# Side-chain changes in a minibinder against an Alteromonadales substrate binding domain-containing protein

The site on this substrate binding domain-containing protein from Alteromonadales posed a mixed chemical problem. Its exposed strand edges offered backbone hydrogen bonds, while the nearby helices presented nonpolar side chains bordered by acidic and basic ones. A binder had to accommodate all of these within one small fold. All structures and changes in binding described here were computed, and none was measured.

Target sequence: MAEFCKHHPEVEIELIVTNRMVDIINDGFDLAIRTADLADSSLIARRLIDSRWVVCASPEYVAKYGTPTHPEHLKAHECLIYKYEGVGPDHWQFSEHEQDFFVQVLGRFHANSLESIKQAVLNDFGIAYLPQILIHEELQSGRLVPLLKDHTAKNLGVYAVYPRSRQPDKKLNLLVEHFRDAFQREKAYFY

Starting binder sequence: MKEDLVEDIKLTFSPDATEETKRAALAFVLVNAMKKYKELNADDILVSMDEDGAKIIIRIVYRKN

Predicted structure:
């Protein structure tokens, strides 16, 4: 962030870390940004951008263990499993001929932190399926290589979320459009 | 009663800021917020903007209560 401010003297950025009670209504926030399943019917969700996930490994891993050419080949590889609250963290989503399917992968390393999975893949421990935004720089530098590009289909939307009661608010609509433009401006982080 | 850990990114524009600069700054801050959101398993990103669009607050919430 400091480098950005060096080139833009008309912009001030302040970073503050605190512990506090968070109250969306009383704190005056306009919207939330979320990437999860949005089944709550009391909320409006407006898509801001697609967020692609990428199957990847280090060049060293691939040199030693080979490059998978089809998602089913992942069963013979060490796969780094991101565990979260949901079900099926070892079922990776792919597409072939416009048809989605899952591959059950195996591996000895499991973590509930995407950053931990990222560090493991950077240390040659196996193959990961990660959000592109987390590994954008590593993909550009070649520290990570993308795999199975023709079959990867995991794409989670990034949404602006707010109560249904706010839908006709002009300020909110302008804010969502500003955010949509901002994400599109940086689309290389997402897809 | 437990408090949440929050990180606020406060973005303020001078009256001289161009629309291009505002869009670039917002894009930069949002990408950084989304990276932290994914890296640290944050619960929410909350956003507010003043009436003039001169001040934007992006709050990353890491744990509720």
């Amino acid at each position: 962030m400091a480098e950005f401010c060096k080139h833009h003297p008309e912009v001030e950025i302040e970073l503050i870390v605190t512990n506090r009670m968070v109250d969306i209504i009383n704190d005056g926030f306009d919207l939330a940004i979320r990437t999860a399943d949005l089944a709550d019917s009391s909320l409006i969700a407006r898509r801001l951008i697609d967020s692609r996930w990428v199957v990847c490994a280090s060049p060293e891993y691939v040199a030693k263990y080979g490059t998978p050419t089809h998602p089913e080949h992942l069963k013979a590889h060490e796969c780094l499993i991101y565990k979260y609250e949901g079900v099926g963290p070892d079922h990776w989503q792919f597409s072939e001929h416009e048809q989605d399917f899952f591959v059950q992968v195996l591996g000895r390393f499991h973590a509930n932190s995407l950053e931990s999975i990222k560090q493991a893949v950077l240390n040659d421990f196996g193959i990961a399926y990660l959000p592109q935004i987390l590994i954008h720089e590593e993909l550009q530098s070649g520290r990570l290589v993308p795999l199975l590009k023709d079959h990867t289909a995991k794409n989670l939307g990034v949404y602006a979320v707010y109560p249904r009661s706010r839908q006709p608010d002009k300020k909110l609509n302008l804010l969502v459009e500003h955010f949509r433009d901002a994400f599109q401006r940086e689309k290389a982080y997402f897809y | 009663m437990k408090e949440d850990l929050v990180e606020d990114i406060k973005l303020t524009f001078s009256p001289d800021a161009t629309e291009e600069t505002k869009r670039a700054a917002l894009a930069f801050v949002l990408v950084n917020a989304m990276k932290k959101y994914k890296e640290l398993n944050a619960d929410d990103i909350l956003v507010s903007m003043d009436e003039d669009g001169a001040k934007i607050i992006i709050r990353i919430v890491y744990r509720k209560n």

In the starting model, the 65-residue binder paired its first strand with the target segment from Glu10 to Arg20, and its second with target Asp30 to Ile33. The helix between these strands lay against the target's helices. Every change was made in the binder, and each design was built on and compared with the reference, meaning the best design up to that point.

## 1. D44A

The D44A variant was predicted to bind about as well as the starting design, which remained the reference. Binder Asp44, in the second strand, had formed a salt bridge with target Arg34, whereas alanine made no steady contact. The ion pair appeared dispensable in this background, perhaps because water competes well for exposed charges.

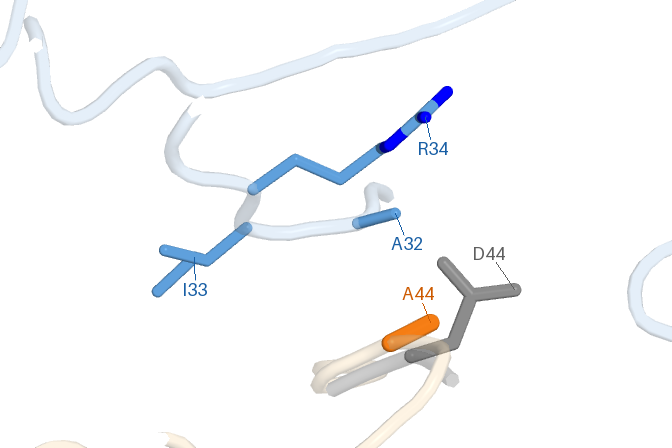
D44A near target Ala32, Ile33 and Arg34, with the old side chain in gray, the new one in orange and target residues in blue. Here and below, any dashes link polar atoms that lie close in one sampled model; the description keeps to bonds found in a majority of the models.

## 2. A27L

A27L appeared to hurt predicted binding and was discarded. Ala27, in the binder helix, had sat against target Ala182, Arg185 and Glu186. Leucine lost the Arg185 contact, and neighbouring binder Leu26 no longer reached target Ala182. The helices probably approached too closely here to admit a larger side chain.

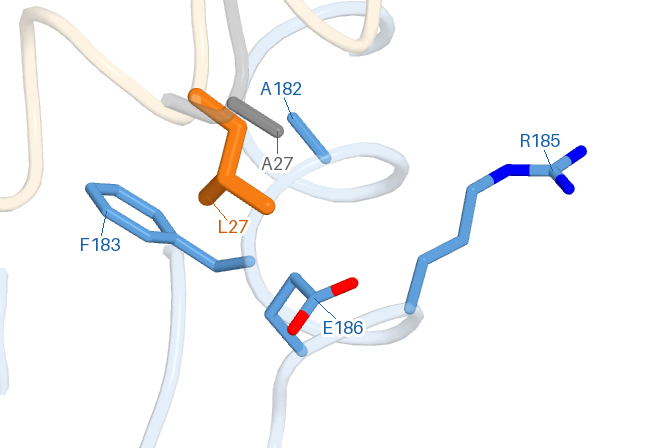
A27L with target Ala182, Phe183, Arg185 and Glu186.

## 3. L30F

Here L30F kept computed binding steady, and the reference was unchanged. Leu30, in the binder helix, had touched target Phe179 and Phe183. Phenylalanine met Phe179 and Ala182 instead, while binder Leu26 lost both of those partners. The ring seemed to redistribute nonpolar contact without a net benefit.

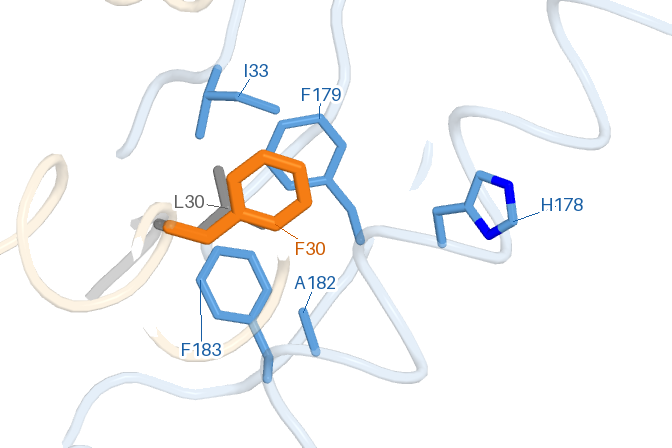
L30F with target Ile33, His178, Phe179, Ala182 and Phe183.

## 4. D8P/E39D/I45L

The D8P/E39D/I45L variant was predicted to bind less well and was not retained. In the binder's first strand, Pro8 touched target Ile16 but lost the backbone hydrogen bond that Asp8 had made to it, consistent with proline's lack of an amide hydrogen. In the helix, shortening Glu39 to aspartate removed contact with target Leu134 while leaving a negative charge near target Glu115. In the second strand, Leu45 preserved both the backbone bond and the packing of Ile45 with target Ile33. Interrupted strand pairing was a plausible cause, although no change was isolated.

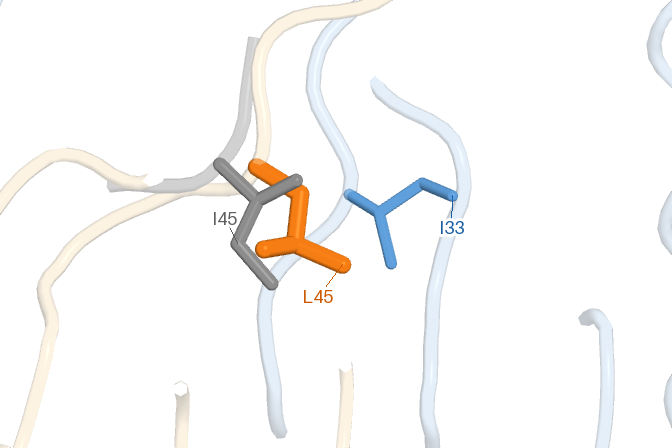
I45L beside target Ile33.

## 5. L46G

L46G seemed to weaken binding in the model and was dropped. Leu46, in the binder's second strand, had rested against target Ile24, Phe29 and Ala32, which glycine only grazed. Loss of nonpolar cover, possibly compounded by glycine's flexibility within a strand, offered a likely explanation.

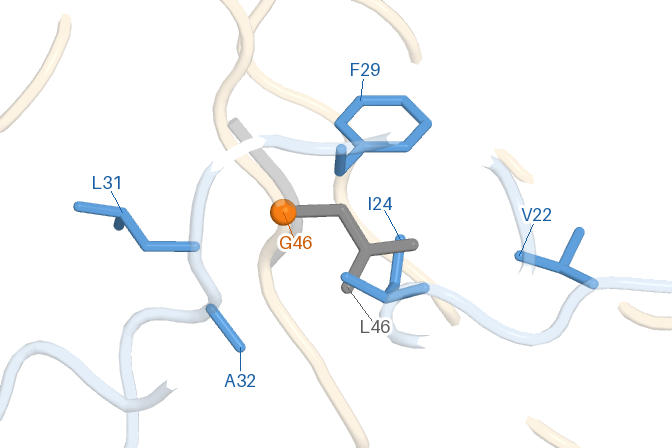
L46G with target Val22, Ile24, Phe29, Leu31 and Ala32.

## 6. V31R

Here V31R raised predicted binding, and this design became the reference. Val31, in the binder helix, had contacted target Glu186 and Tyr189. Arginine kept both contacts and added a salt bridge to Glu186, and binder Met34 also reached target Phe190. Arginine probably suited the position because its aliphatic stem could preserve packing while its tip paired with the acid.

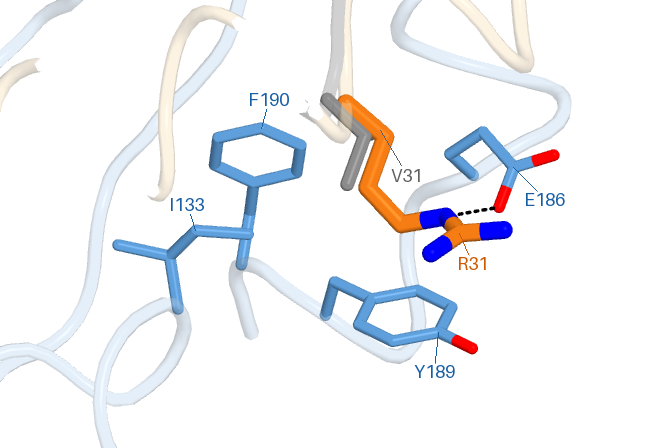
V31R with target Ile133, Glu186, Tyr189 and Phe190.

## 7. A27R

The A27R variant was predicted to bind far worse than the reference and was discarded. Unlike alanine at this helical position, arginine failed to contact target Glu186, and it brought a positive charge close to target Arg185. The salt bridge from binder Glu20 to Arg185 also disappeared. Repulsion probably aggravated the crowding already suggested by leucine.

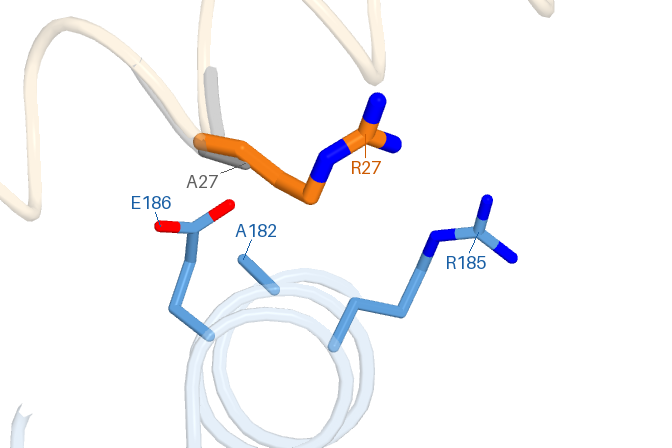
A27R with target Ala182, Arg185 and Glu186.

## 8. T21E

T21E appeared neutral for predicted binding and was not adopted. Thr21, early in the binder helix, had touched target His8 and hydrogen-bonded to target Glu10. Glutamate lost both interactions, though it still lay against Glu10, now as a like charge. The contacts did not explain why this was tolerated.

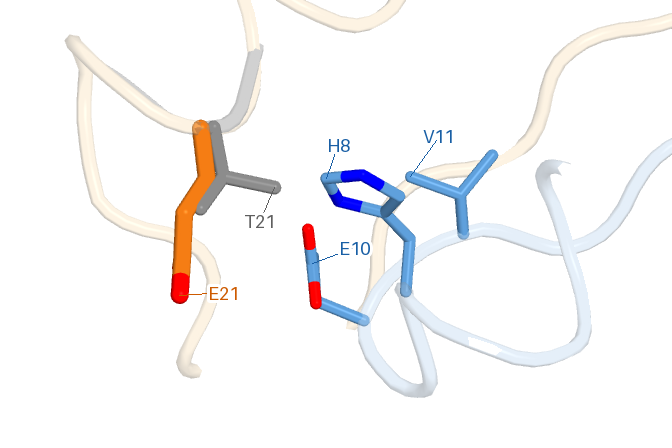
T21E with target His8, Glu10 and Val11.

## 9. D44A

Here D44A, applied to the reference carrying Arg31, lowered computed binding and was not kept. The salt bridge to target Arg34 was again removed, leaving alanine in marginal contact with target Ile33. A backbone hydrogen bond from binder Lys2 to target Val22 was also lost. Given the neutral result in design 1, the cost may have depended on the background or reflected variation in the predictions.

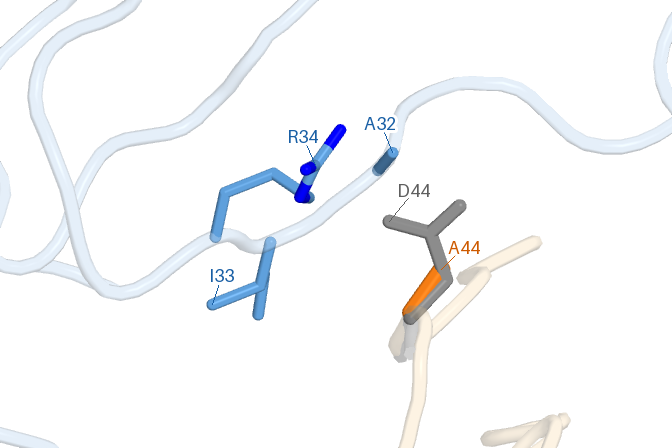
D44A with target Ala32, Ile33 and Arg34.

## 10. E3L/F28M/L46A

The E3L/F28M/L46A variant was expected to bind more weakly, so the reference stood. Leu3, near the binder's amino terminus, kept the contacts of Glu3 with target Asn19, Arg20 and Met21. In the helix, Met28 met target Met1 and Phe4, as Phe28 had. In the second strand, replacing Leu46 with alanine retained target Phe29 and gained Ile24, but gave up Asn26 and Ala32. A penalty for shortening residue 46 would agree with L46G, although the other changes could have contributed.

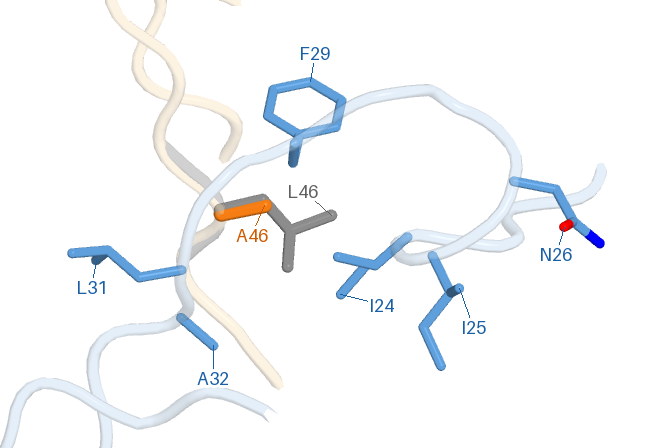
L46A with target Ile24, Ile25, Asn26, Phe29, Leu31 and Ala32.

## 11. D4N

D4N seemed to leave modelled binding unaffected and was not carried forward. Asn4, in the binder's first strand, lost the contact of Asp4 with target Val22 but kept the backbone hydrogen bond to target Arg20. The negative charge therefore appeared unnecessary.

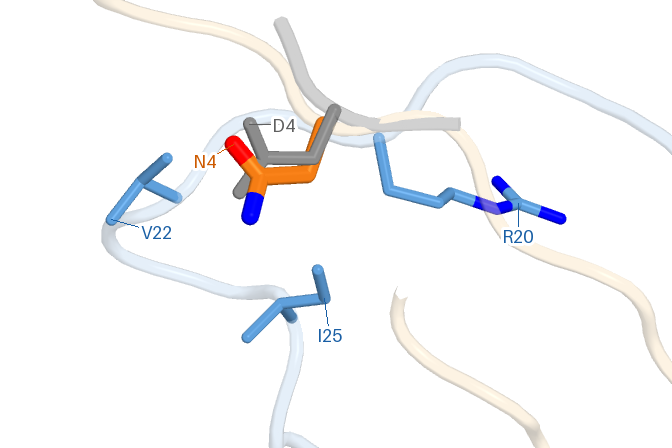
D4N with target Arg20, Val22 and Ile25.

## 12. K38Y

Here K38Y increased predicted binding, giving a new reference. Lys38, late in the binder helix, had hydrogen-bonded to target Thr35 and touched target Leu114 and Pro131. Tyrosine kept the latter contacts, extended to target Ile133 and hydrogen-bonded to target Ser51 instead. Binder Tyr37 meanwhile formed a hydrogen bond to the Thr35 backbone. The ring at position 38 probably suited this largely nonpolar recess better than a charged chain, while still supplying a polar tip.

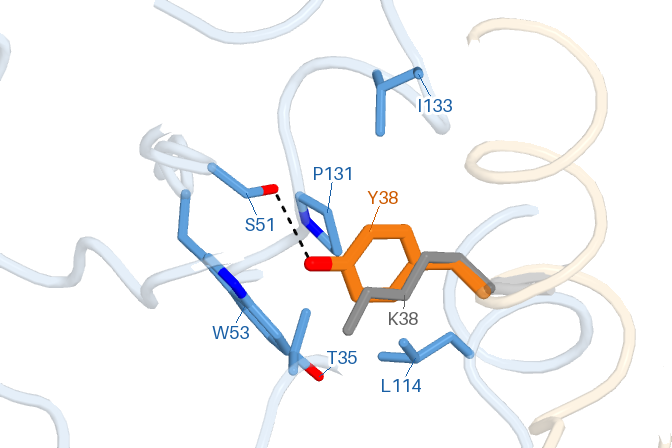
K38Y with target Thr35, Ser51, Trp53, Leu114, Pro131 and Ile133.

## 13. A17Y/A27M/D43W

The A17Y/A27M/D43W variant was predicted to bind less well and was set aside. Ala17, in the loop before the binder helix, had rested on target Glu10, which tyrosine scarcely reached. Met27 retained alanine's contacts with target Ala182, Arg185 and Glu186. In the second strand, Asp43 had only brushed target Arg34, whereas tryptophan met target Ile24. The backbone bond from binder Asp4 to target Arg20 was also lost. The result was compatible with limited room at position 27 but could not be assigned to it.

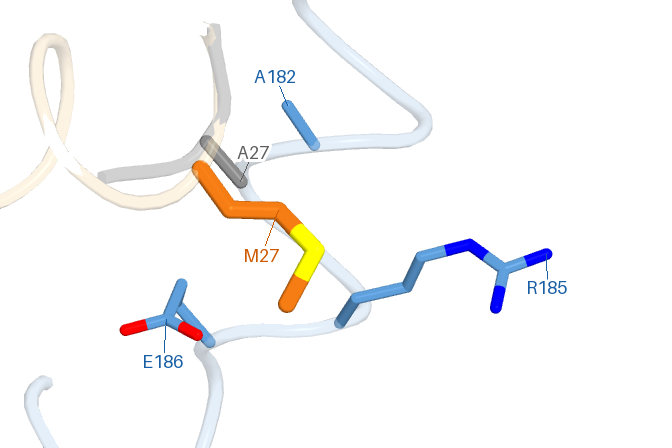
A27M with target Ala182, Arg185 and Glu186.

## 14. F28V/L30A/R63H

F28V/L30A/R63H appeared to help predicted binding and became the reference. In the binder helix, Val28 kept the contacts of Phe28 with target Met1 and Phe4, and Ala30 kept those of Leu30 with target Phe179 and Phe183. Neither arginine nor histidine at position 63, in the third strand, made steady target contact. Binder Thr21, Ala24 and Val29 gained contacts with target His8, Phe4 and Met1, respectively. Smaller side chains may have let the helix settle more closely, but the individual contributions were unresolved.

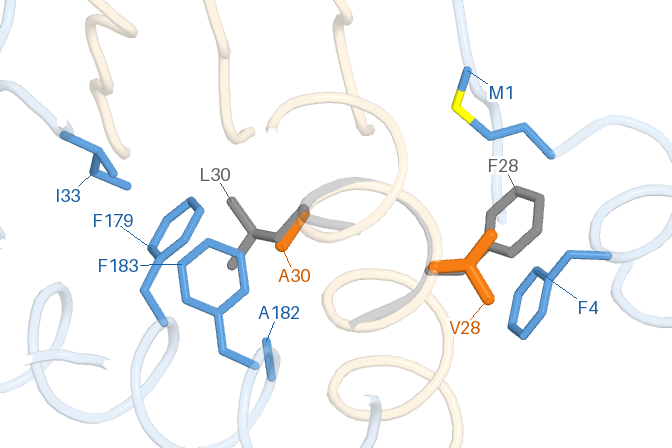
L30A and F28V with target Met1, Phe4, Ile33, Phe179, Ala182 and Phe183.

## 15. D44A

Here D44A, made in the updated reference, held computed binding level and was not adopted. Alanine once more exchanged the salt bridge to target Arg34 for a glancing contact with target Ile33. Across the backgrounds tested, the bridge seemed useful at times but not consistently required.

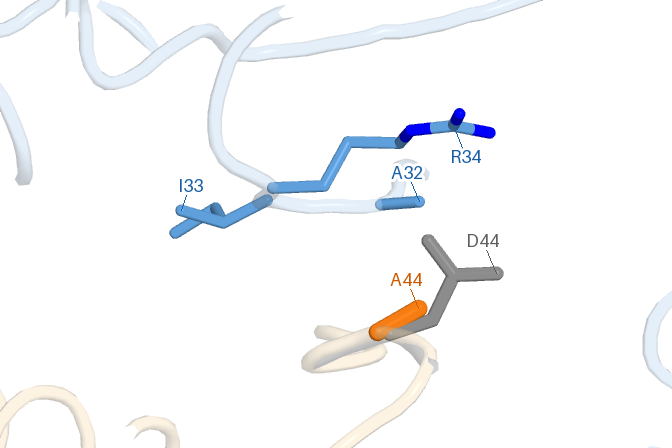
D44A beside target Ala32, Ile33 and Arg34.

## 16. S48K

The S48K variant was predicted to bind much like the reference, which was retained. Both serine and lysine at this second-strand position touched target Phe29, though binder Met49 lost contact with target His178. Lysine formed no salt bridge with nearby target Asp27 or Asp30, which may explain why its charge brought no benefit.

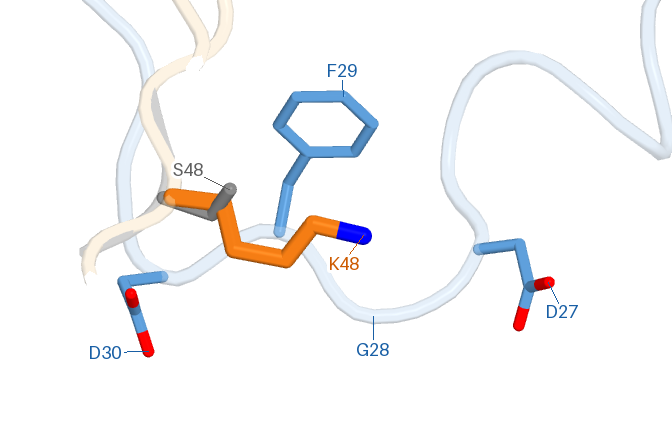
S48K with target Asp27, Gly28, Phe29 and Asp30.

## 17. D4V

D4V seemed to make little difference to predicted binding and was not kept. Valine preserved aspartate's backbone bond to target Arg20 and contact with target Ile25, and added contact with target Val22. Together with D4N, this suggested that the position contributed mainly through its backbone.

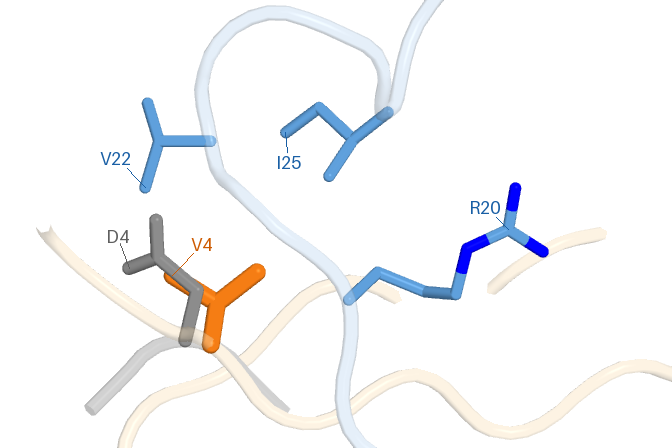
D4V with target Arg20, Val22 and Ile25.

## 18. N41D

Here N41D left modelled binding about level, and the reference stayed in place. Asn41, in the loop after the binder helix, had hydrogen-bonded to the backbone of target Asn112. Aspartate instead bonded to target Tyr82 and the Leu114 backbone, and touched target Ser113. One polar arrangement apparently substituted for another.

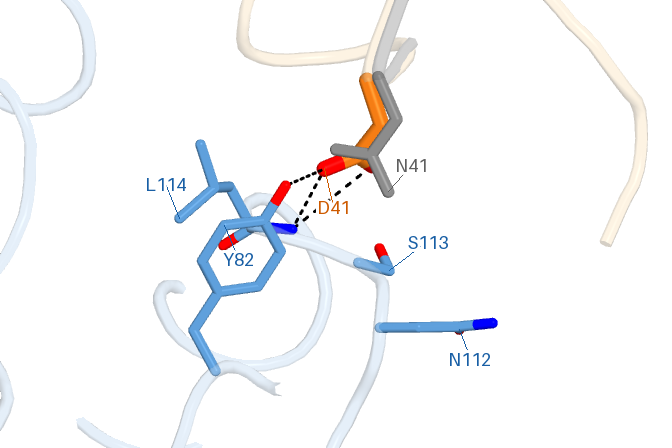
N41D with target Tyr82, Asn112, Ser113 and Leu114.

## Final design and preferences of the target

Design 14 was the best overall, carrying F28V/L30A/V31R/K38Y/R63H relative to the start. It was predicted to bind far better than the starting design, and its interface was modelled with confidence.

Final binder sequence: MKEDLVEDIKLTFSPDATEETKRAALAVVARNAMKKYYELNADDILVSMDEDGAKIIIRIVYHKN

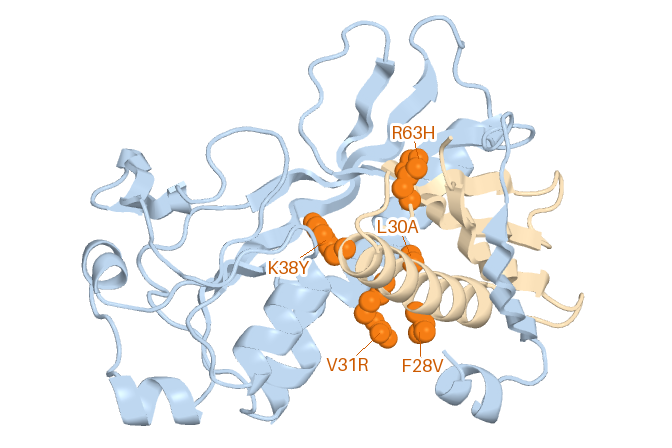
The final complex, with the target in pale blue, the binder in pale orange and side chains that differ from the start as orange spheres.

The predictions favored a binder that paired with both target strand edges, through the backbones of binder residues 4, 6, 8, 10 and 12 on one side and 45, 47 and 49 on the other. In the second strand, they favored a substantial nonpolar side chain at position 46, such as leucine, to cover target Phe29 and Ala32.

Along the binder helix, the clearest predicted gains came from arginine at 31, paired with target Glu186, and tyrosine at 38, packed among target Leu114, Pro131 and Ile133 and bonded to Ser51. Alanine was preferred at 27. Small nonpolar residues at 28 and 30 suited the target's phenylalanine-rich surface, although they were favored only as part of a combined change. Binder positions 4, 21, 41 and 48 tolerated the substitutions tried, and Asp44 was worth keeping because its removal never helped.

The predictions argued against bulk at binder position 27, especially a positive charge beside target Arg185, and against stripping the side chain from position 46. Less directly, they also disfavored proline within a paired strand.